An asparagine, set between a proline and a cysteine at the end of a loop, marked the site on serine peptidase inhibitor, Kazal type 2, tandem duplicate 5, from zebrafish. The binder was a nanobody of 116 residues. Every structure here was a modeled complex and every binding outcome a prediction drawn from it; nothing was measured.

Target sequence: MLAQIVLLLCLSVMATADDDCPLVPNCSRYHLPYCTKEHMPVCGTDGITYANECDLCAKMFEEKRNIILISKRGEC

Starting nanobody: EVQLVESGGGLVQAGGSLRLFCAASGFTLSEYHMAWLRQAPGKRREWVALIYTNGLAFYADSVKDRFTISRDNAKNTVSLQMNSLKPEDTAIYFCARIESNGPSLWGQGTQVTVSS

Co-folded model of the target and the binder:
């Protein structure tokens, strides 16, 4: 199936894939909207640098519930 | 065997509604975040809706307020209610199991065609 081939390519080259394979934040592990001040930045698919994954999840939770994924670890 | 099977696709007129279903077998759906993605001809696949194990749900801006993702852990299924359908919603819709590195399992997809 064409979709299965695309998934396999994404998984096999995920570390080198650009915008097609973003990481999914694990937002259910946090007590949103409350986050620690830990500095482990992530770059959101919205182009915004978040201080940590929890802050990205809090953005989704408190605003319009739009999907924001992680385009890369670190700053944008 | 571990698999996801999508159903409920079809042809519908603009303004109409459709409900997609995703049945999981071989694993316990309640332990995973789940998502719907879609791919229109000639376009990249896009995220449509995401539901976490605790029930938090998030949507692409283009479908927000029109689509609702739900999970039924007792039936081991996820569904997508699609209202106020538009021709640009025409695509193959895929159900996906989500793990830390993104989708770990996909279904075969179900075609949704919205005519004007």
């Amino acid at each position: 199936m064409l979709a299965q081939i695309v998934l396999l390519l994404c998984l096999s080259v995920m570390a080198t894939a650009d915008d097609d394979c973003p990481l999914v934040p694990n937002c259910s592990r946090y007590h949103l909207p409350y986050c620690t001040k830990e500095h482990m930045p992530v770059c959101g698919t919205d182009g915004i640098t978040y201080a940590n994954e929890c802050d990205l999840c809090a953005k989704m939770f408190e605003e319009k519930r739009n999907i924001i994924l992680i385009s890369k670890r670190g700053e944008c | 065997e571990v698999q996801l099977v999508e159903s409920g696709g079809g042809l519908v007129q603009a303004g109409g509604s459709l409900r997609l279903f995703c049945a999981a077998s071989g694993f316990t759906l309640s332990e995973y975040h789940m998502a719907w993605l879609r791919q229109a001809p000639g376009k990249r696949r896009e995220w449509v809706a995401l539901i976490y194990t605790n029930g938090l749900a998030f949507y692409a801006d283009s479908v927000k307020d029109r689509f609702t993702i739900s999970r039924d852990n007792a039936k081991n299924t996820v569904s997508l209610q699609m209202n106020s359908l538009k021709p640009e919603d025409t695509a193959i819709y895929f159900c996906a199991r989500i793990e830390s590195n993104g989708p770990s399992l996909w279904g075969q997809g179900t075609q949704v065609t919205v005519s004007s």

Numbering runs sequentially along each chain, without an antibody scheme. At the start, that asparagine, the target's Asn26, formed a hydrogen bond with His33 in the nanobody's CDR1. From CDR2, Tyr52 lay along the target's Asn26, Cys27 and Ser28, while Phe58 rested on its Met60, Arg65 and Ile67. The framework added Trp47 against target Val24 and Leu69, and a salt bridge from Arg44 to target Asp20. Each candidate was built from, and compared with, the working design, the best one so far.

If Asn54→Leu/Ala57→Tyr were made, the prediction ran, binding would be badly compromised. In CDR2, Asn54 had sat against the target's Ser28, and Ala57 had only grazed its Arg65. The candidate could not be placed reliably on the target. A greasy leucine beside a serine, or a large ring replacing a methyl group, may have been a poor fit.

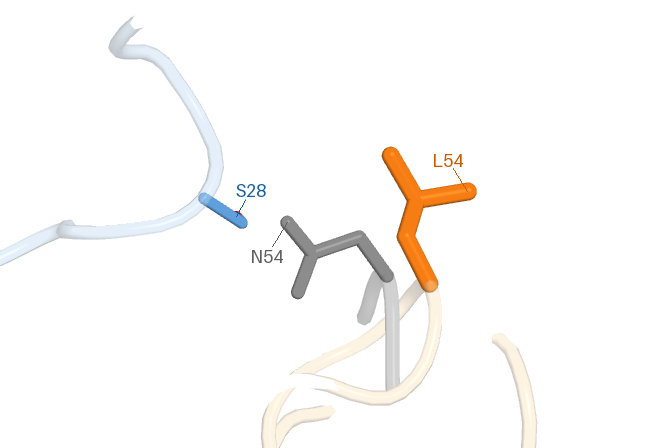
Asn54→Leu beside the target's Ser28, with the old side chain gray, the new one orange and target residues blue. Each close-up shows one of several predicted models, with close polar atoms joined by dashes; some don't hold up in repeat predictions, and the text doesn't count them.

Consider His33→Phe/Tyr52→Leu/Ser100→Thr, which was predicted to weaken binding greatly. No dependable complex emerged. Phenylalanine could not reproduce the hydrogen bond from His33 to target Asn26, nor leucine the one from Tyr52 to the backbone of target Pro25. Those losses seemed likelier causes than the swap at Ser100, a CDR3 residue that merely brushed target Val24.

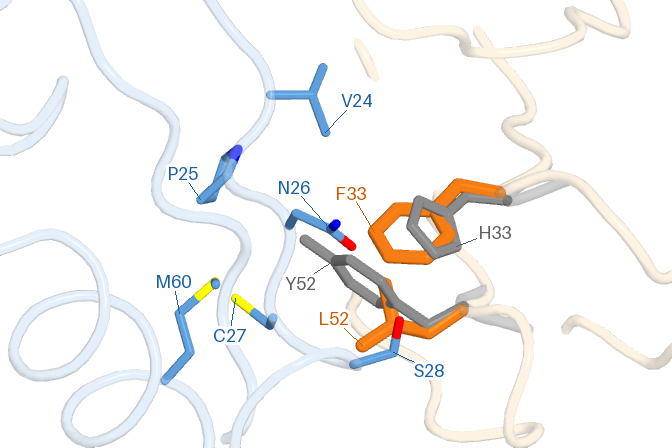
Tyr52→Leu and His33→Phe, overlaid on the earlier pose, with target Val24 to Ser28 and Met60.

Our model estimated that Leu50→Lys/Phe58→Ile sharply diminished binding. Both CDR2 residues had leaned on the target's Ile67, and the candidate's position was too uncertain to read new contacts. Lysine brought a charge to a nonpolar spot and isoleucine lacked the ring's broad face; either could have been responsible.

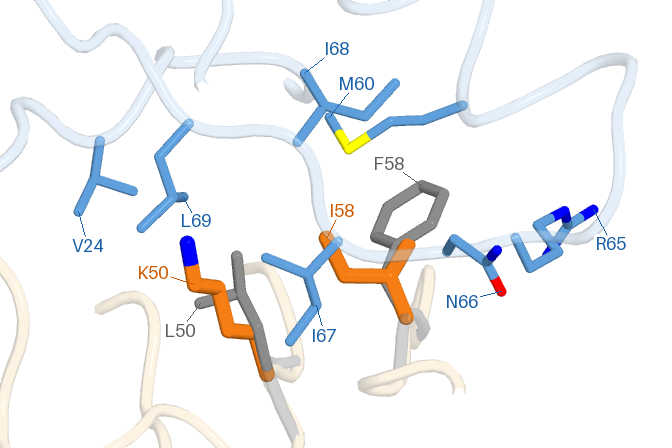
Phe58→Ile and Leu50→Lys, overlaid on the earlier pose, near target Val24, Met60, Arg65 and Ile67.

With Ala57→Thr/Asn101→Gly made, binding was expected to improve. Thr57, like the alanine, hardly reached target Arg65. In CDR3, Asn101 had only skimmed target Leu23, whereas Gly101 made a backbone-to-backbone hydrogen bond with target Val24, perhaps because glycine let the loop approach more closely. The nanobody shifted, bringing its Leu50 onto target Val24 and its Asp61 against target Asn66. Both swaps entered the working design.

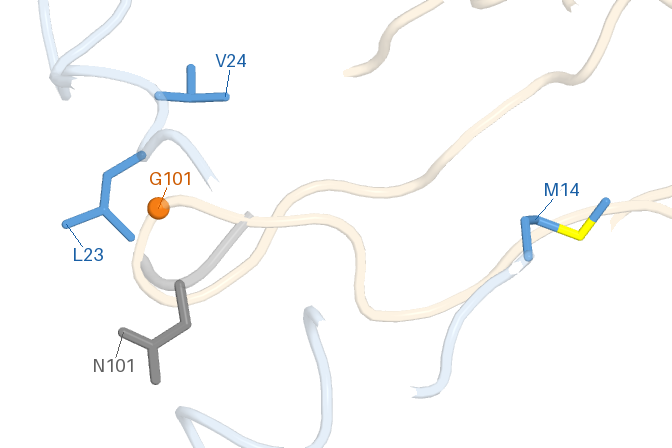
Asn101→Gly with the target's Met14, Leu23 and Val24.

Next came Asn54→His/Phe58→Leu/Gly101→Met, which in the model made binding much worse and yielded no trustworthy arrangement. It altered the contact with target Ser28, removed the ring from target Met60, Arg65 and Ile67, and put a side chain on the glycine bonded to target Val24. The three effects could not be separated.

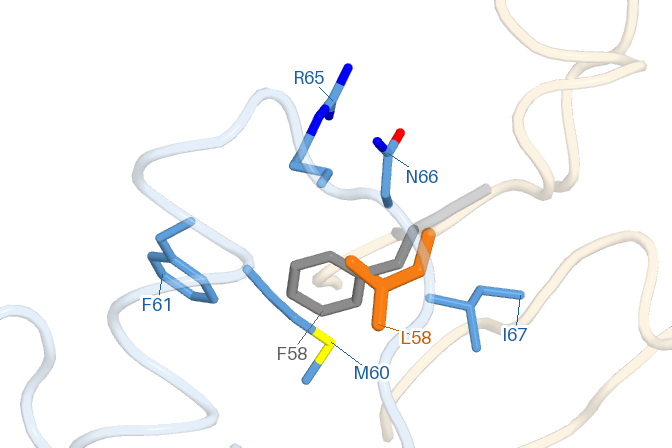
Phe58→Leu among target Met60, Phe61, Arg65 and Ile67.

By our model's estimate, Tyr52→Ile/Ile98→Tyr cut binding severely. Tyr52 had covered the target from Pro25 to Ser28, and Ile98 in CDR3 had touched target Val24. The candidate found no convincing placement. Isoleucine offered neither the ring nor the hydroxyl of Tyr52, and a tyrosine at 98 may have crowded its neighbors.

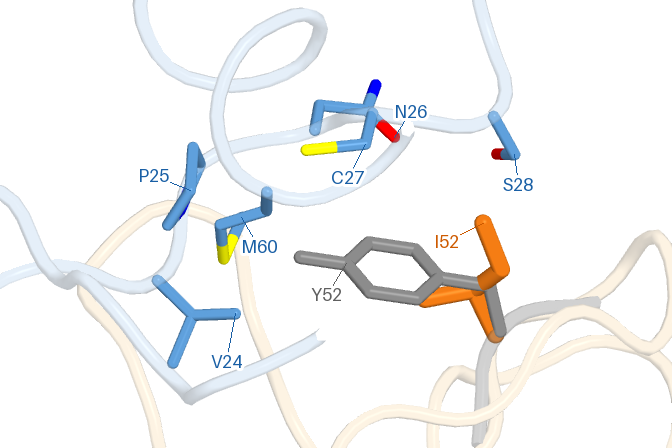
Tyr52→Ile, overlaid on the earlier pose, beside target Pro25, Asn26, Cys27 and Ser28.

If His33→Asn/Leu56→Trp/Phe58→Tyr were introduced, the modeling suggested, binding would suffer. The shorter Asn33 lost the hydrogen bond to target Asn26. In CDR2, Trp56 met target Leu32 instead of Phe61, where the leucine had been, while Tyr58 kept the phenylalanine's partners. The nanobody's Asp61 and Lys64 also lost contacts with target Asn66 and Lys64, respectively. The missing hydrogen bonds plausibly contributed.

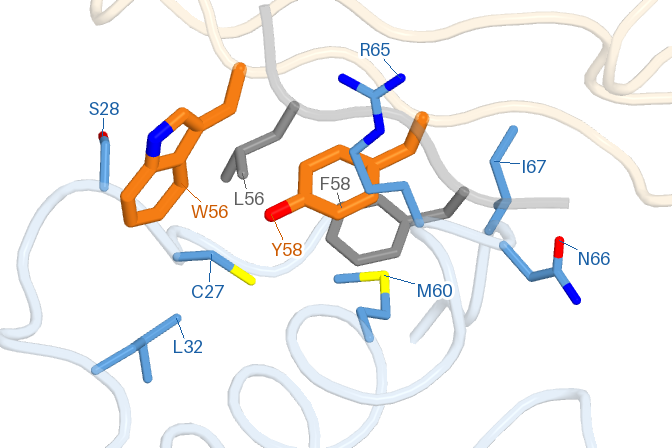
Phe58→Tyr and Leu56→Trp with target Leu32, Met60, Arg65 and Ile67.

Consider Leu56→Trp/Ser100→Asn/Pro103→Arg, which was predicted to strengthen binding greatly. Leu56 had touched only target Phe61, but here the wide indole of Trp56 spanned the target's Cys27, Ser28, Leu32 and Phe61. In CDR3, Arg103 reached target Leu11, where proline had made no lasting contact, and Asn100 had no regular partner.

The nanobody moved again: its Arg45 bonded to the backbone of target Asp20, its Trp47 gained target Ile67 and its Phe58 gained target Phe61. A few contacts lapsed, and the backbone bond to target Val24 passed from Gly101 to Gly102. The broader packing probably explained the gain, though no single swap could be credited. All three were carried forward.

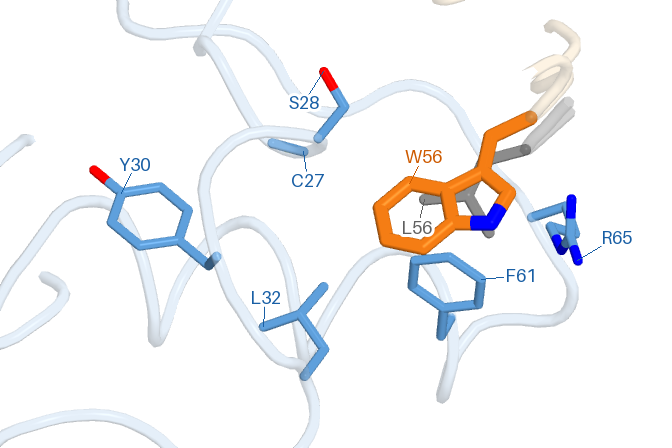
Leu56→Trp amid the target's Cys27, Ser28, Leu32 and Phe61.

Our model estimated that Tyr52→Trp/Thr57→Phe/Gly102→Asn greatly reduced binding. Trp52 kept the bond to target Pro25 and reached target Val24 and Met60, but left Asn26. Phe57 retained the threonine's backbone bond to target Arg65 and added packing there. Asn102 surrendered the Val24 bond to Gly101, while the nanobody's Arg45 lost target Asp20 and its Trp47 lost target Ile67. Larger rings apparently did not compensate for disturbance elsewhere.

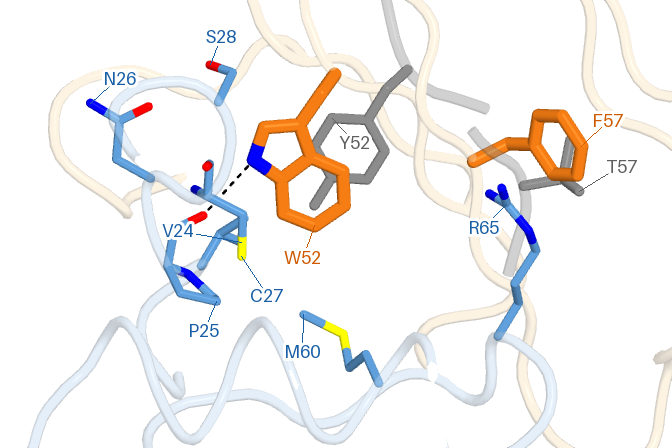
Tyr52→Trp and Thr57→Phe with target Val24 to Ser28, Met60 and Arg65.

Were His33→Gln/Thr57→Gln/Phe58→Asp made, predicted binding would fall steeply. No credible complex was obtained. Phe58 had nestled among target Met60, Phe61 and Arg65, and a small, charged aspartate was probably ill suited to that largely oily patch, despite the nearby arginine. The glutamines may also have upset the bonds to target Asn26 and Arg65.

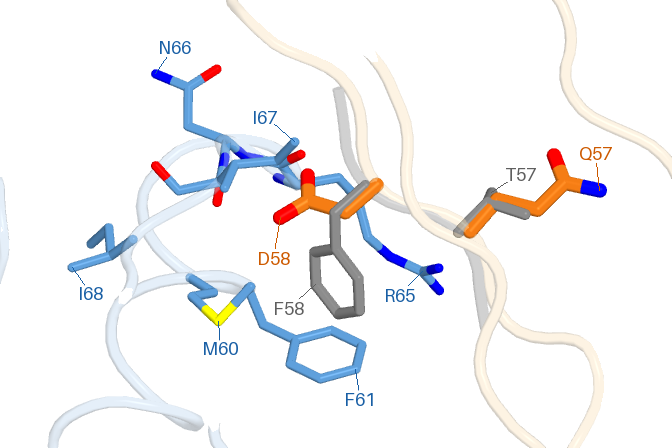
Phe58→Asp and Thr57→Gln, overlaid on the earlier pose, near target Met60, Phe61, Arg65 and Ile67.

Take Phe58→Tyr/Arg103→Val, which lowered predicted binding. Tyr58 touched target Ile67 in place of Phe61, and the nanobody's Trp56 lost that phenylalanine too. The short Val103 scarcely reached target Leu11. Even an added hydroxyl may have unsettled the aromatic cluster, although the shortened side chain at 103 was an equally possible cause.

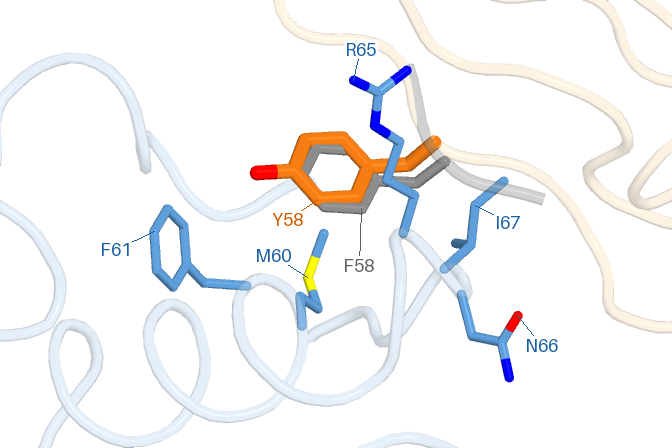
Phe58→Tyr with target Met60, Phe61, Arg65 and Ile67.

Our model indicated that Leu50→Met/Thr57→Val left binding about the same. Met50 stayed on target Ile67 and traded Val24 for Leu69, remaining a nonpolar residue among nonpolar partners. Val57 preserved the bond to target Arg65, which used the nanobody's backbone and needed no threonine hydroxyl. The working design was not changed.

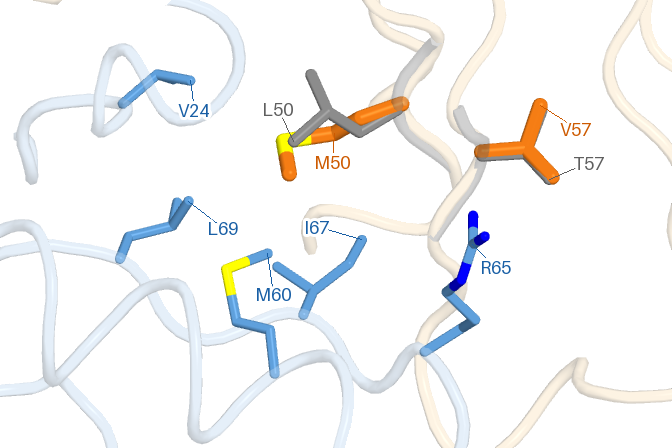
Leu50→Met and Thr57→Val, with the earlier binder overlaid on the new pose, near target Val24, Arg65, Ile67 and Leu69.

If His33→Tyr/Thr53→Pro/Phe58→His were made, the calculation implied, binding would be heavily impaired. The candidate had no well-defined position. Thr53 had hardly met target Ser28, but proline could have distorted CDR2. Tyrosine put a longer side chain at the bond to target Asn26, and histidine offered a smaller, more polar ring to target Met60 and Phe61.

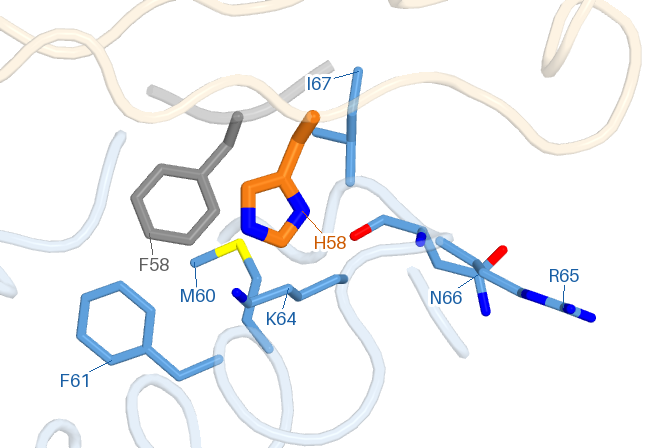
Phe58→His beside target Met60, Phe61, Lys64 and Arg65.

Consider Trp56→Leu/Gly102→Arg, which was expected to worsen binding. Back at leucine, position 56 held only target Phe61, giving up Cys27, Ser28 and Leu32. Arg102 lay against target Leu23, and the Val24 bond returned to Gly101. The nanobody shifted, with its Arg45 leaving target Asp20. This supported a role for the tryptophan's breadth, without isolating it from the glycine swap.

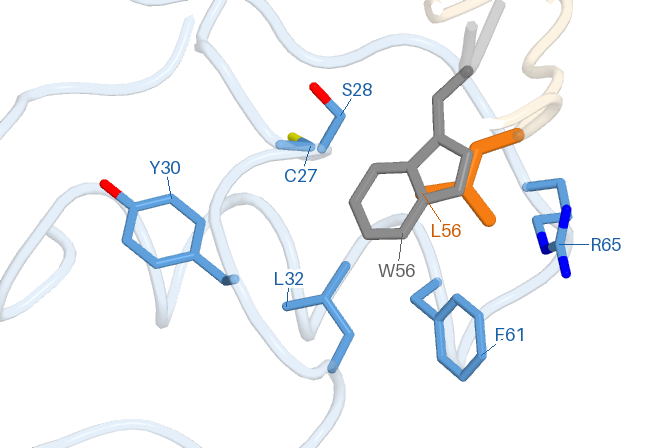
Trp56→Leu with target Cys27, Ser28, Leu32 and Phe61.

Our model estimated that Leu50→Ser/Phe58→His/Gly102→Ser drastically diminished binding, and it settled on no reliable complex. Two polar residues replaced hydrophobic ones that had covered target Val24, Ile67, Met60 and Phe61, probably leaving that surface poorly matched. Serine may also have restricted the CDR3 backbone where it bonded to target Val24.

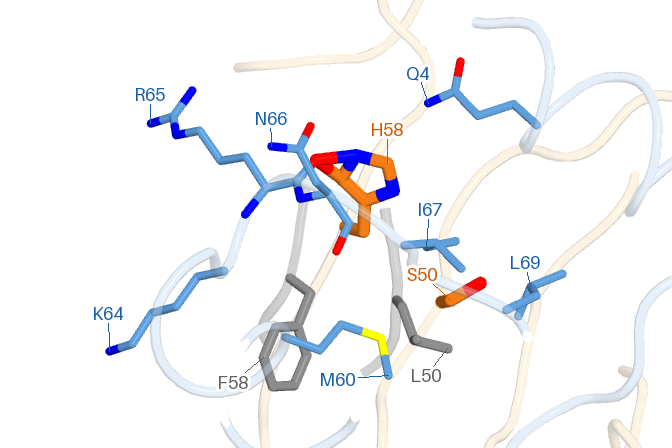
Phe58→His and Leu50→Ser near target Met60, Arg65, Ile67 and Leu69.

With His33→Ser/Tyr52→Leu/Trp56→Glu in place, computed binding was far poorer. Ser33 no longer held target Asn26, and Leu52 abandoned the target's Pro25 to Ser28 stretch for Phe61. Glu56 still touched that phenylalanine and formed a salt bridge with target Arg65, but lost the tryptophan's other partners. The new charge pair seemingly could not repay so much lost packing and hydrogen bonding.

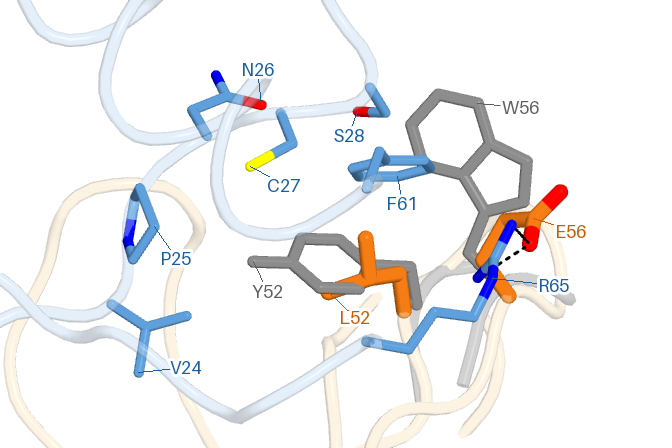
Trp56→Glu and Tyr52→Leu with target Pro25 to Ser28, Phe61 and Arg65.

Then there was Asn54→Ser/Arg103→Phe, which was predicted to weaken binding greatly. The smaller Ser54 retained little contact with target Ser28, and Phe103 did not keep the arginine's hold on target Leu11. The nanobody's Arg45 and Trp47 also let go of target Asp20 and Pro22, respectively. Both original side chains may have helped seat the nanobody, though the contacts did not fully explain so large a drop.

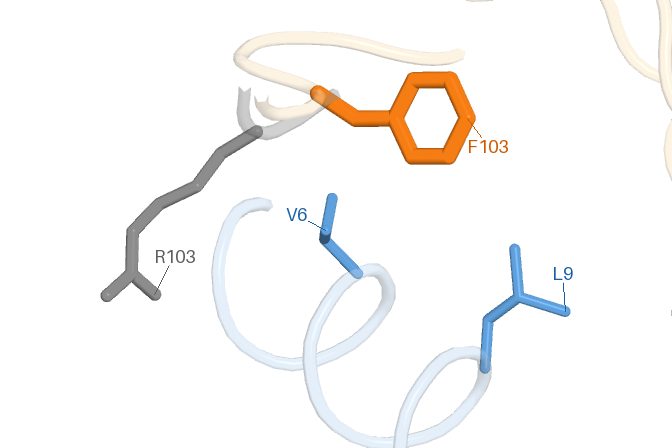
Arg103→Phe, with the earlier binder overlaid on the new pose, near target Val6 and Leu9.

The best design overall carried Leu56→Trp/Ala57→Thr/Ser100→Asn/Asn101→Gly/Pro103→Arg. It was predicted to bind far better than the starting nanobody, and its interface was modeled with confidence.

Final nanobody: EVQLVESGGGLVQAGGSLRLFCAASGFTLSEYHMAWLRQAPGKRREWVALIYTNGWTFYADSVKDRFTISRDNAKNTVSLQMNSLKPEDTAIYFCARIENGGRSLWGQGTQVTVSS

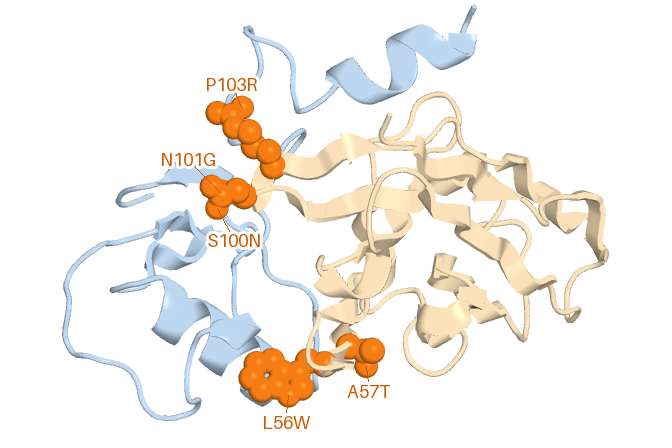
The final complex, with the target pale blue, the nanobody pale orange and side chains that differ from the start as orange spheres.

Because swaps always came in groups, the preferences of individual positions remained inferences. The predictions favored an aromatic CDR2: Tyr52 along the target's Pro25 to Ser28, Trp56 bridging its Cys27, Ser28, Leu32 and Phe61, and Phe58 on its Met60, Phe61 and Arg65. Beside these, they favored His33 for the hydrogen bond to target Asn26 and Asn54 against target Ser28. Position 50 suited leucine or methionine against target Ile67, and position 57, bonding through its backbone, accepted threonine or valine.

In CDR3, the predictions favored glycines at 101 and 102 near the backbone of target Val24, and the long Arg103 against target Leu11. The framework supplied Trp47 on the nonpolar patch around target Val24, and Arg44 and Arg45 at the target's acidic Asp19 and Asp20, although these positions were never varied. The modeling argued against polar or charged residues at 50 and 58, smaller residues at 56, and the replacements tried for His33, Tyr52, Asn54 and Phe58, even conservative ones.